# Fitting a helical minibinder to a MarR family regulator

How does a small protein hold a surface that mixes oily and charged side chains? On this target, a bacterial MarR family EPS-associated transcriptional regulator, leucines and isoleucines lie among lysine, arginine and glutamate. A binder must shelter the nonpolar groups from water without stranding the charged ones.

Nothing here is measured: all structures and outcomes are computed.

Target sequence: MLTALNRHTTQKSLAQELGYSVGKVNYILKALIDKGLVKVENFVTSESKKNYRYLLTAQGIREKIAITEAFIARKKREYEMLQRELESDRSSLGEGR

Starting binder: GEEEEFGDDDDDEDALFYRIAGQVLDALAEGDTSRVVSIVDNADNPDVADEVYELLFLIRLAL

Predicted structure:
Amino acid sequence: MLTALNRHTTQKSLAQELGYSVGKVNYILKALIDKGLVKVENFVTSESKKNYRYLLTAQGIREKIAITEAFIARKKREYEMLQRELESDRSSLGEGR
Amino acid sequence: GEEEEFGDDDDDEDALFYRIAGQVLDALAEGDTSRVVSIVDNADNPDVADEVYELLFLIRLAL
Repeated sequence: MLTALNRHTTQKSLAQELGYSVGKVNYILKALIDKGLVKVENFVTSESKKNYRYLLTAQGIREKIAITEAFIARKKREYEMLQRELESDRSSLGEGR
Repeated sequence: GEEEEFGDDDDDEDALFYRIAGQVLDALAEGDTSRVVSIVDNADNPDVADEVYELLFLIRLAL
């Protein structure tokens, strides 16, 4: 499903199907380019057609790793908190009265 | 003020998203990892959590 269209069009379609705004996707991409985390690379296919691709800069890769780690840590903490609540509730039920 | 009644009301949920996005994107551009972590970690507030989650997903999609 993700591979049926070029990357940019696929990103917009996926965002729309999940209920995200295509405008938000465009805003973020433009901001990443403006701030030097993403760059546009032109290339020519075998038929001499101009094409574009989006590439991470070295800074972009570092920041992608950092934000990904922060997100993972938060989700893990949220799951651990919920598990502790469940165990507390089960213990309270077992103690009764 | 009467000058501020010129346009439509913006959607408050989108305004929050773009505010958080600006803060995160600025921190990313500066390499300020601790500020990015602080914004993500401060998403315990339910109203902020949804916007942070959407923002992180969309940044990862664009990267």

The binder has 63 residues and three helices. Each trial is compared with the working design, the best so far, which changes only when a variant ranks higher. Replacements are always in the binder.

## Trial 1

What follows from L28V/V36A/D44S? L28 in helix 1 rests against target E63 and I67, V36 in helix 2 meets I67, and loop residue D44 has no steady partner.

Prediction: The set is harmless. V28 keeps leucine's partners, while A36 and S44 make no lasting contact. Position 36 appears able to give up its packing.

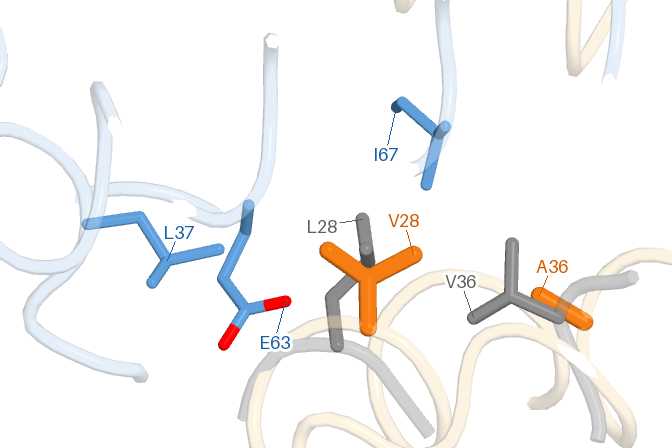
L28V and V36A near target L37, E63 and I67, with old side chains gray, new ones orange and target residues blue. Here and below, any dashes link polar atoms that lie close in one sampled model; the text goes by what most predictions agree on, which may be fewer bonds.

## Trial 2

How does T33S/F57L/I59L fare? T33 in helix 2 touches target A66. In helix 3, F57 lies against target L18 and Y20, and I59 against I28 and I67.

Prediction: The rank holds. S33 keeps A66, L57 only grazes target T68, and L59 meets target I28, L29 and L32. New nonpolar packing may offset what is lost.

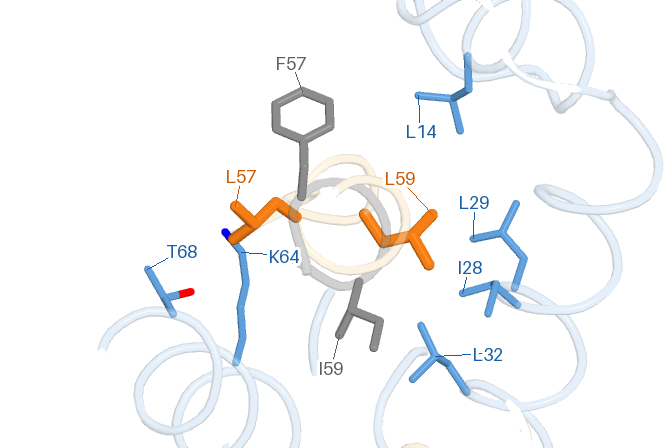
I59L and F57L with target I28, L29, L32 and T68.

## Trial 3

What about D26T/L56Q/L58K? D26 in helix 1 forms a salt bridge with target K35. In helix 3, L56 contacts target I67 and F71, and L58 contacts Y20.

Prediction: These replacements are tolerated. T26 hydrogen-bonds to K35, Q56 brushes target I28, and K58 leans on target L18. Lysine's hydrocarbon stem may partly stand in for leucine.

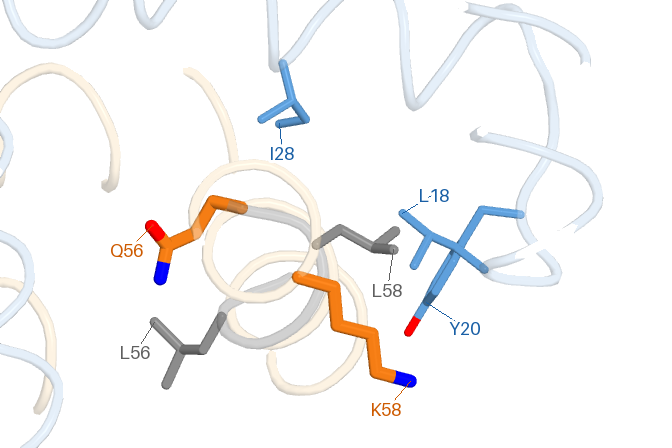
L58K and L56Q with target L18, Y20 and I28.

## Trial 4

What does A29G do? This helix 1 alanine touches target K35, and its backbone hydrogen-bonds to target Q59.

Prediction: There is neither gain nor loss. Glycine gives up the K35 contact but keeps the backbone bond, which needs no side chain.

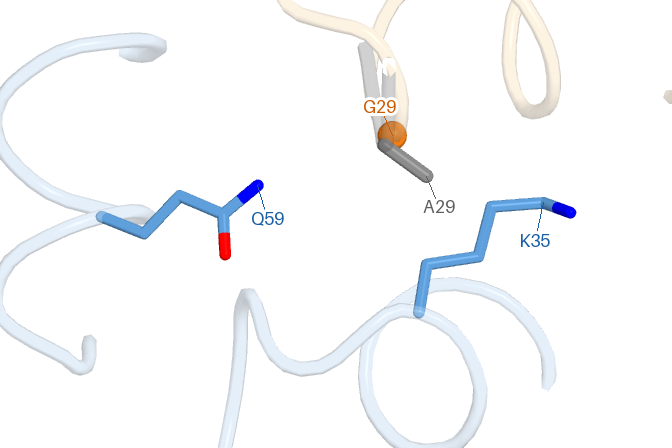
A29G with target K35 and Q59.

## Trial 5

Now consider L28K/A29E/I59M. The old residues meet target E63 and I67 (from L28), K35 and Q59 (from A29), and I28 and I67 (from I59). What happens?

Prediction: The set is severely damaging, and no reliable binding arrangement emerges. Placing charges near the nonpolar I67 may be costly, but no replacement can be singled out.

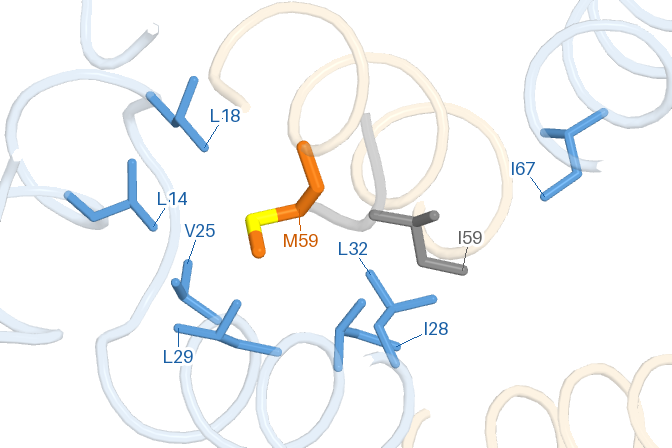
I59M with target V25, I28, L29, L32 and I67.

## Trial 6

Where does Y53V/L56K/L63T rank? In helix 3, Y53 lies on target F71 and K75, and L56 on I67 and F71. The terminal L63 reaches target L32, L56 and K64.

Prediction: It ranks lower. The binder shifts, V53 keeps only F71, and K56 and T63 have no stable partners. Giving up so much nonpolar packing at once is a plausible cause.

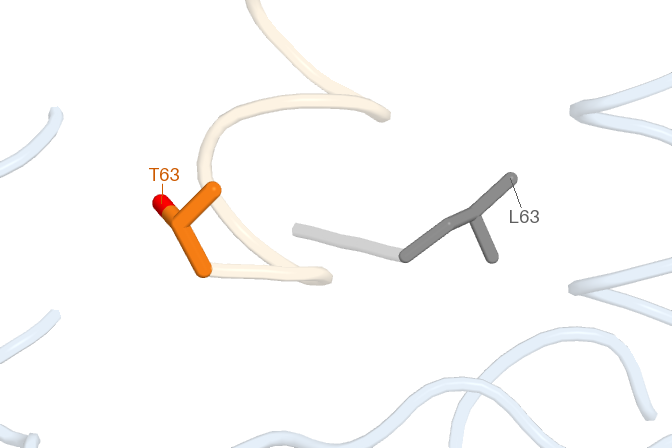
L63T, with no target residue near enough to draw.

## Trial 7

What is the effect of V40L? V40 in helix 2 sits against target A70 and R74, with a backbone hydrogen bond to R74.

Prediction: The replacement is harmless. The binder shifts and L40 only skims R74, while binder A21 and E51 pick up target Y27 and K24, perhaps in compensation.

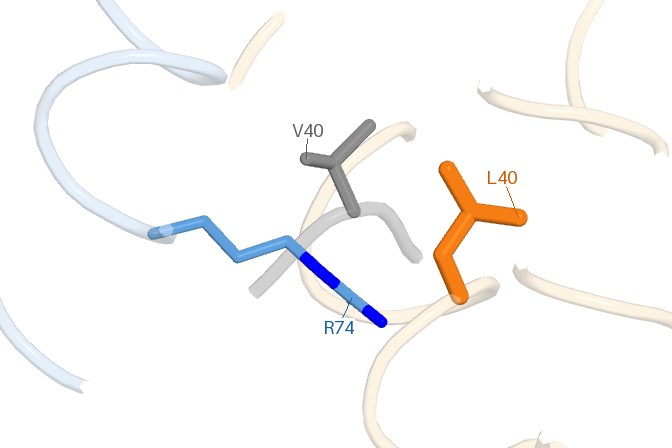
V40L with target R74.

## Trial 8

And L63A alone? The leucine at the binder's tip contacts target L32, L56 and K64.

Prediction: The rank is about the same. A63 lightly touches target Y54, and binder I59 gains target L29. A large terminal side chain seems dispensable.

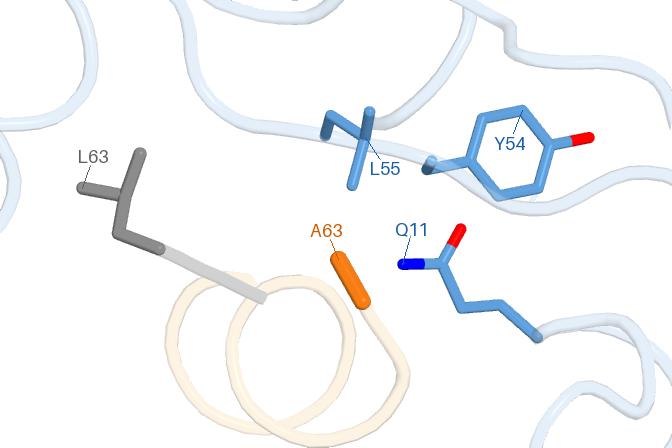
L63A with target Q11, Y54 and L55.

## Trial 9

How does Y18N/E51W/L63F compare? Y18 in helix 1 lies against target Y27, E51 in helix 3 grazes target K24, and L63 meets target L32, L56 and K64.

Prediction: It underperforms in silico, with no dependable placement on the target. Losing an aromatic pairing or adding bulk could matter, but there are no contacts to decide between them.

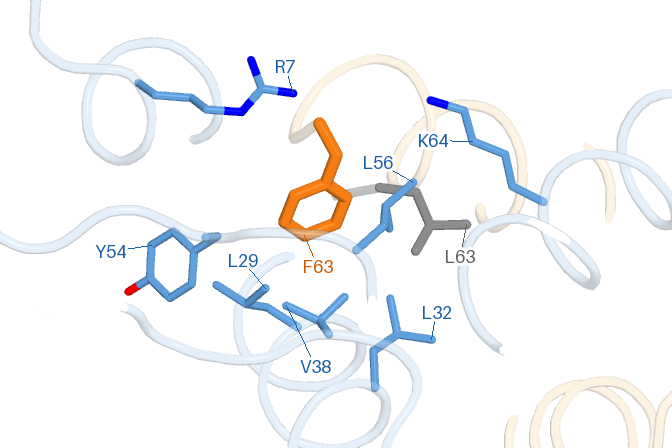
L63F laid onto the working design's pose, with target L32, Y54, L56 and K64.

## Trial 10

What comes of V36A/F57L/L63A? V36 touches target I67, F57 touches L18 and Y20, and L63 touches L32, L56 and K64.

Prediction: The combination is helpful and becomes the working design. A36 has no steady contact, but L57 now nestles against target I67, T68 and F71, and A63 meets target Y54. Binder D50 gains a salt bridge to target K75. Each replacement has already appeared without benefit, so together they may let helix 3 seat differently.

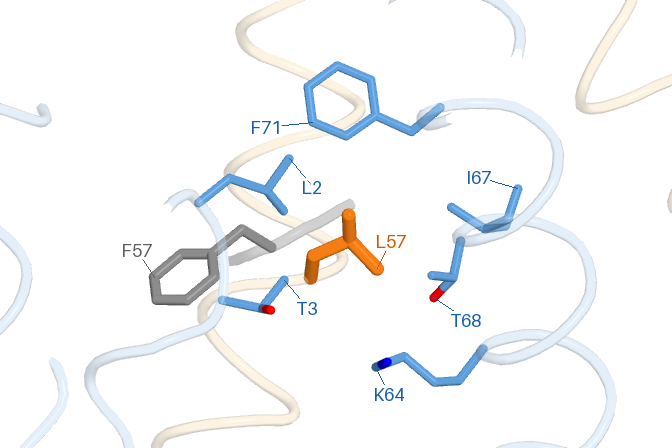
F57L with target K64, I67, T68 and F71.

## Trial 11

What does L28Y/E54Y/L56W bring? L28 contacts target E63 and I67 and bonds to Q59 through its backbone. In helix 3, E54 hydrogen-bonds to target Y20 and lies against it and F71, while L56 brushes target I28 and L32.

Prediction: A large loss. Y28 keeps its partners, binder Y54 retains only packing on Y20, and W56 reaches target L32, K64 and I67. The lost hydrogen bond or crowding by the new rings may outweigh the added contact.

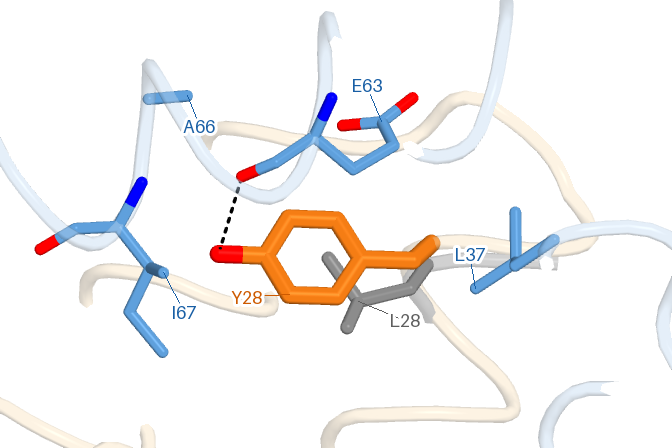
L28Y with target L37, E63, A66 and I67.

## Trial 12

Take A29G/V37I/V40L. A29 meets target K35 and Q59, V37 in helix 2 touches target A70, and V40 now has no steady partner. Which way does it go?

Prediction: This variant ranks higher and is carried forward. G29 only grazes K35, I37 stays on A70, and the L40 backbone hydrogen-bonds to target R74. Binder L55 regains target I28. The larger side chains may settle helix 2, although V37I is not tested alone and the other two were neutral singly in the starting binder.

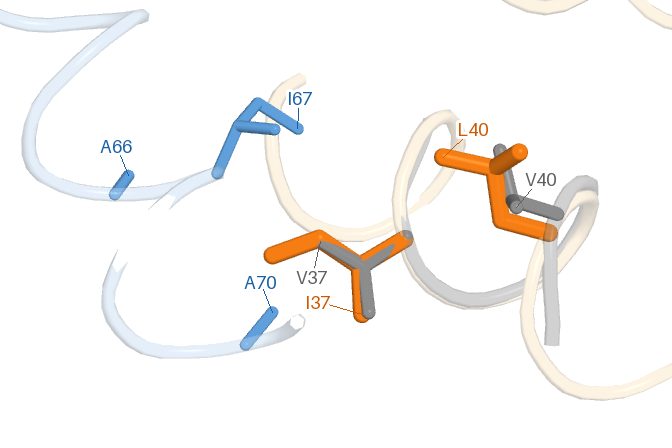
V37I and V40L with target A66, I67 and A70.

## Trial 13

What happens with L28V/L57H/L61A? L28 contacts target L37, E63 and I67, and L57 contacts I67, T68 and F71. L61 in helix 3 has no lasting partner.

Prediction: The set is harmful. V28 keeps its contacts and A61 has none, but H57 holds only F71. Since L28V was tolerated earlier, suspicion falls on the more polar histidine, without proof.

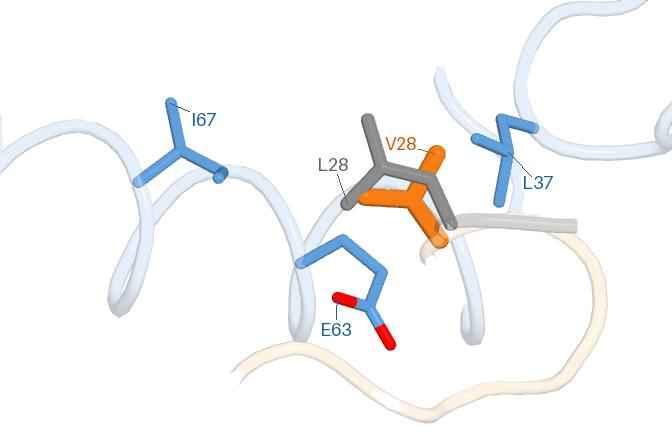
L28V with target L37, E63 and I67.

## Trial 14

How about E2M/L28F/A62G? E2, in the opening loop, has no steady contact. L28 meets target L37, E63 and I67, and A62 at the end of helix 3 brushes target Y54.

Prediction: A loss. M2 stays free, F28 keeps the same partners, G62 skims target R53 and Y54, and binder L55 leaves target K24. These contacts explain little, though ring bulk or a glycine-loosened helix could contribute.

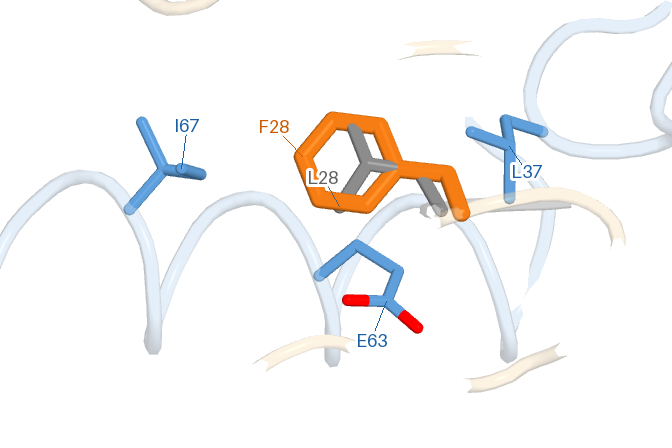
L28F with target L37, E63 and I67.

## Trial 15

What does R60F do? This helix 3 arginine initially hydrogen-bonded to target T68 but has no steady contact in the working design.

Prediction: The replacement is advantageous and joins the working design. F60 packs against target L56, K64 and I67. As the only replacement, it earns the credit. The ring probably covers a nonpolar patch, including the stem of K64, whose positive charge would suit arginine poorly.

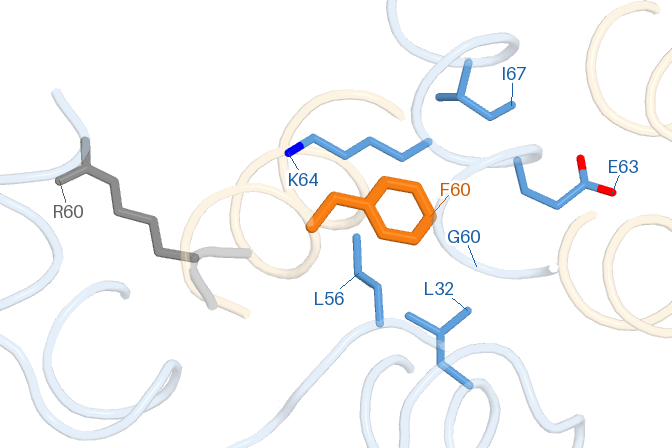
R60F with target L32, L56, K64 and I67.

## Trial 16

Where does P46E/Y53L/F60Q land? P46, early in helix 3, makes a backbone hydrogen bond to target R74. Y53 spans target I67, A70, F71 and R74, and F60 meets L56, K64 and I67.

Prediction: It ranks far lower. E46 scarcely reaches R74, and L53 keeps just F71 and R74. Q60 still touches target L56 and K64 and bonds to the K64 backbone, but loses I67. That polar bond probably cannot repay the removal of both rings from I67.

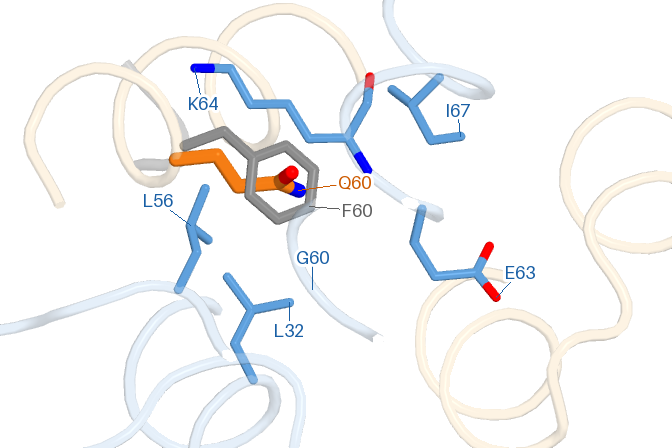
F60Q with target L56, K64 and I67.

## Trial 17

What is the effect of F17E? This helix 1 phenylalanine rests on target K24 and I28.

Prediction: It is tolerated. E17 loses I28 but stays against K24 and forms a salt bridge with it. Charge pairing apparently makes up for the lost packing.

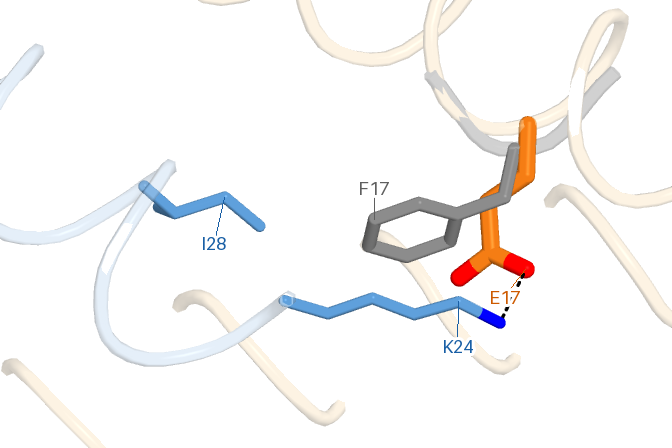
F17E with target K24 and I28.

## Trial 18

How does Y18K/Y53M/L58Y perform? Y18 contacts target K24 and Y27, Y53 spans I67, A70, F71 and R74, and L58 meets Q11, L14, A15 and Y20.

Prediction: It underperforms badly in silico. K18 keeps only Y27, M53 keeps only F71, and Y58 lies on target L14, L18 and Y20. Binder D14 also loses its salt bridge to target K24. Every variant lacking Y53 has fallen, suggesting that its broad ring matters, though it never changes alone.

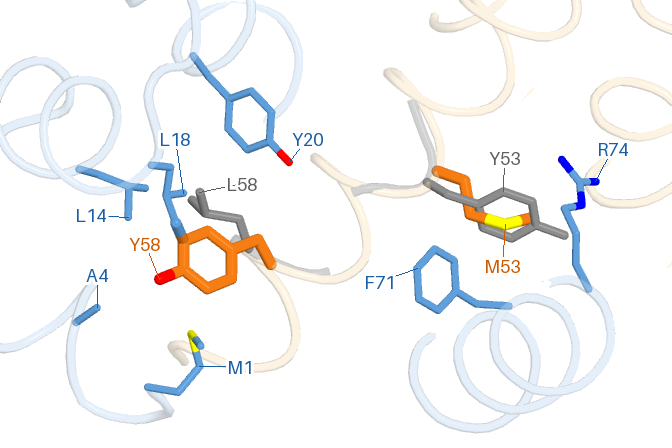
L58Y and Y53M with target L14, L18, Y20, F71 and R74.

## Trial 19

What follows from D14E/L28I/A63V? D14 in helix 1 pairs with target K24. L28 meets target Q59, E63 and I67, and A63 lies against target Y54, L55 and L56.

Prediction: The rank is essentially unchanged. E14 only brushes K24, binder I28 keeps leucine's contacts and adds target L37, and V63 keeps alanine's. These conservative replacements seem to preserve the fit.

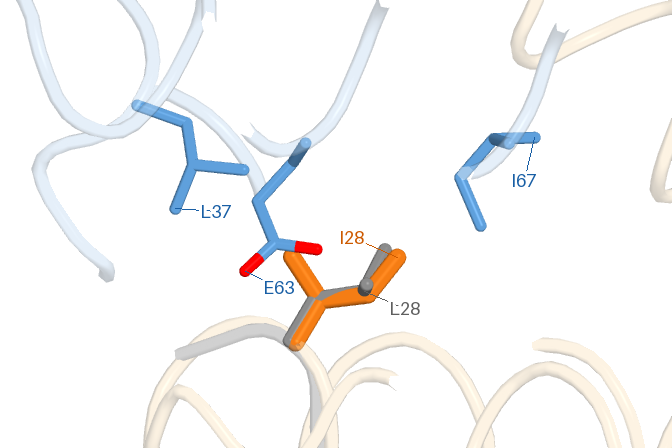
L28I with target L37, E63 and I67.

## The resulting design

The best design comes from trial 15 and carries A29G/V36A/V37I/V40L/F57L/R60F/L63A. It ranks far above the start, with a confidently predicted interface.

Final binder: GEEEEFGDDDDDEDALFYRIAGQVLDALGEGDTSRAISILDNADNPDVADEVYELLLLIFLAA

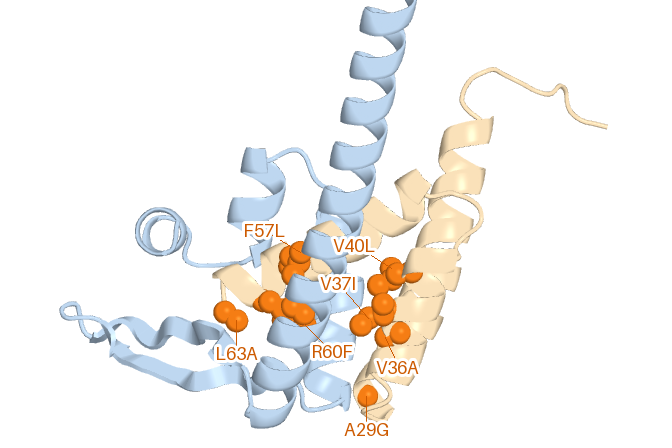
The final complex, with the target pale blue, the binder pale orange and side chains that differ from the start as orange spheres.

## What does this target want from a binder?

The predictions favor a nonpolar face on helix 3. Binder Y53, L57 and F60 surround target I67, with Y53 and L57 also covering F71. Binder L55, L58 and I59 pack toward target Y20, I28 and their neighbors. The clearest evidence is for phenylalanine at 60, while support for tyrosine at 53 and leucine at 57 comes from combined replacements.

In helix 1, the predictions favor an aliphatic residue at 28, where leucine, isoleucine and, in the starting binder, valine are accepted. Y18 lies on target Y27, and both variants replacing it rank lower. Small residues suffice at 29, 36 and 63.

Acidic side chains suit the target's basic residues in the model: binder D14 and E51 pair with K24, D26 with K35, D41 with R74, and D50 with R74 and K75. Individual pairs appear negotiable, while binder E54 adds a hydrogen bond to target Y20.

The predictions disfavor variants that remove the rings at 53 or 60, put histidine at 57, or bring a charge or ring to 28. Those warnings rest on grouped replacements, and whether any of these designs really binds remains unknown.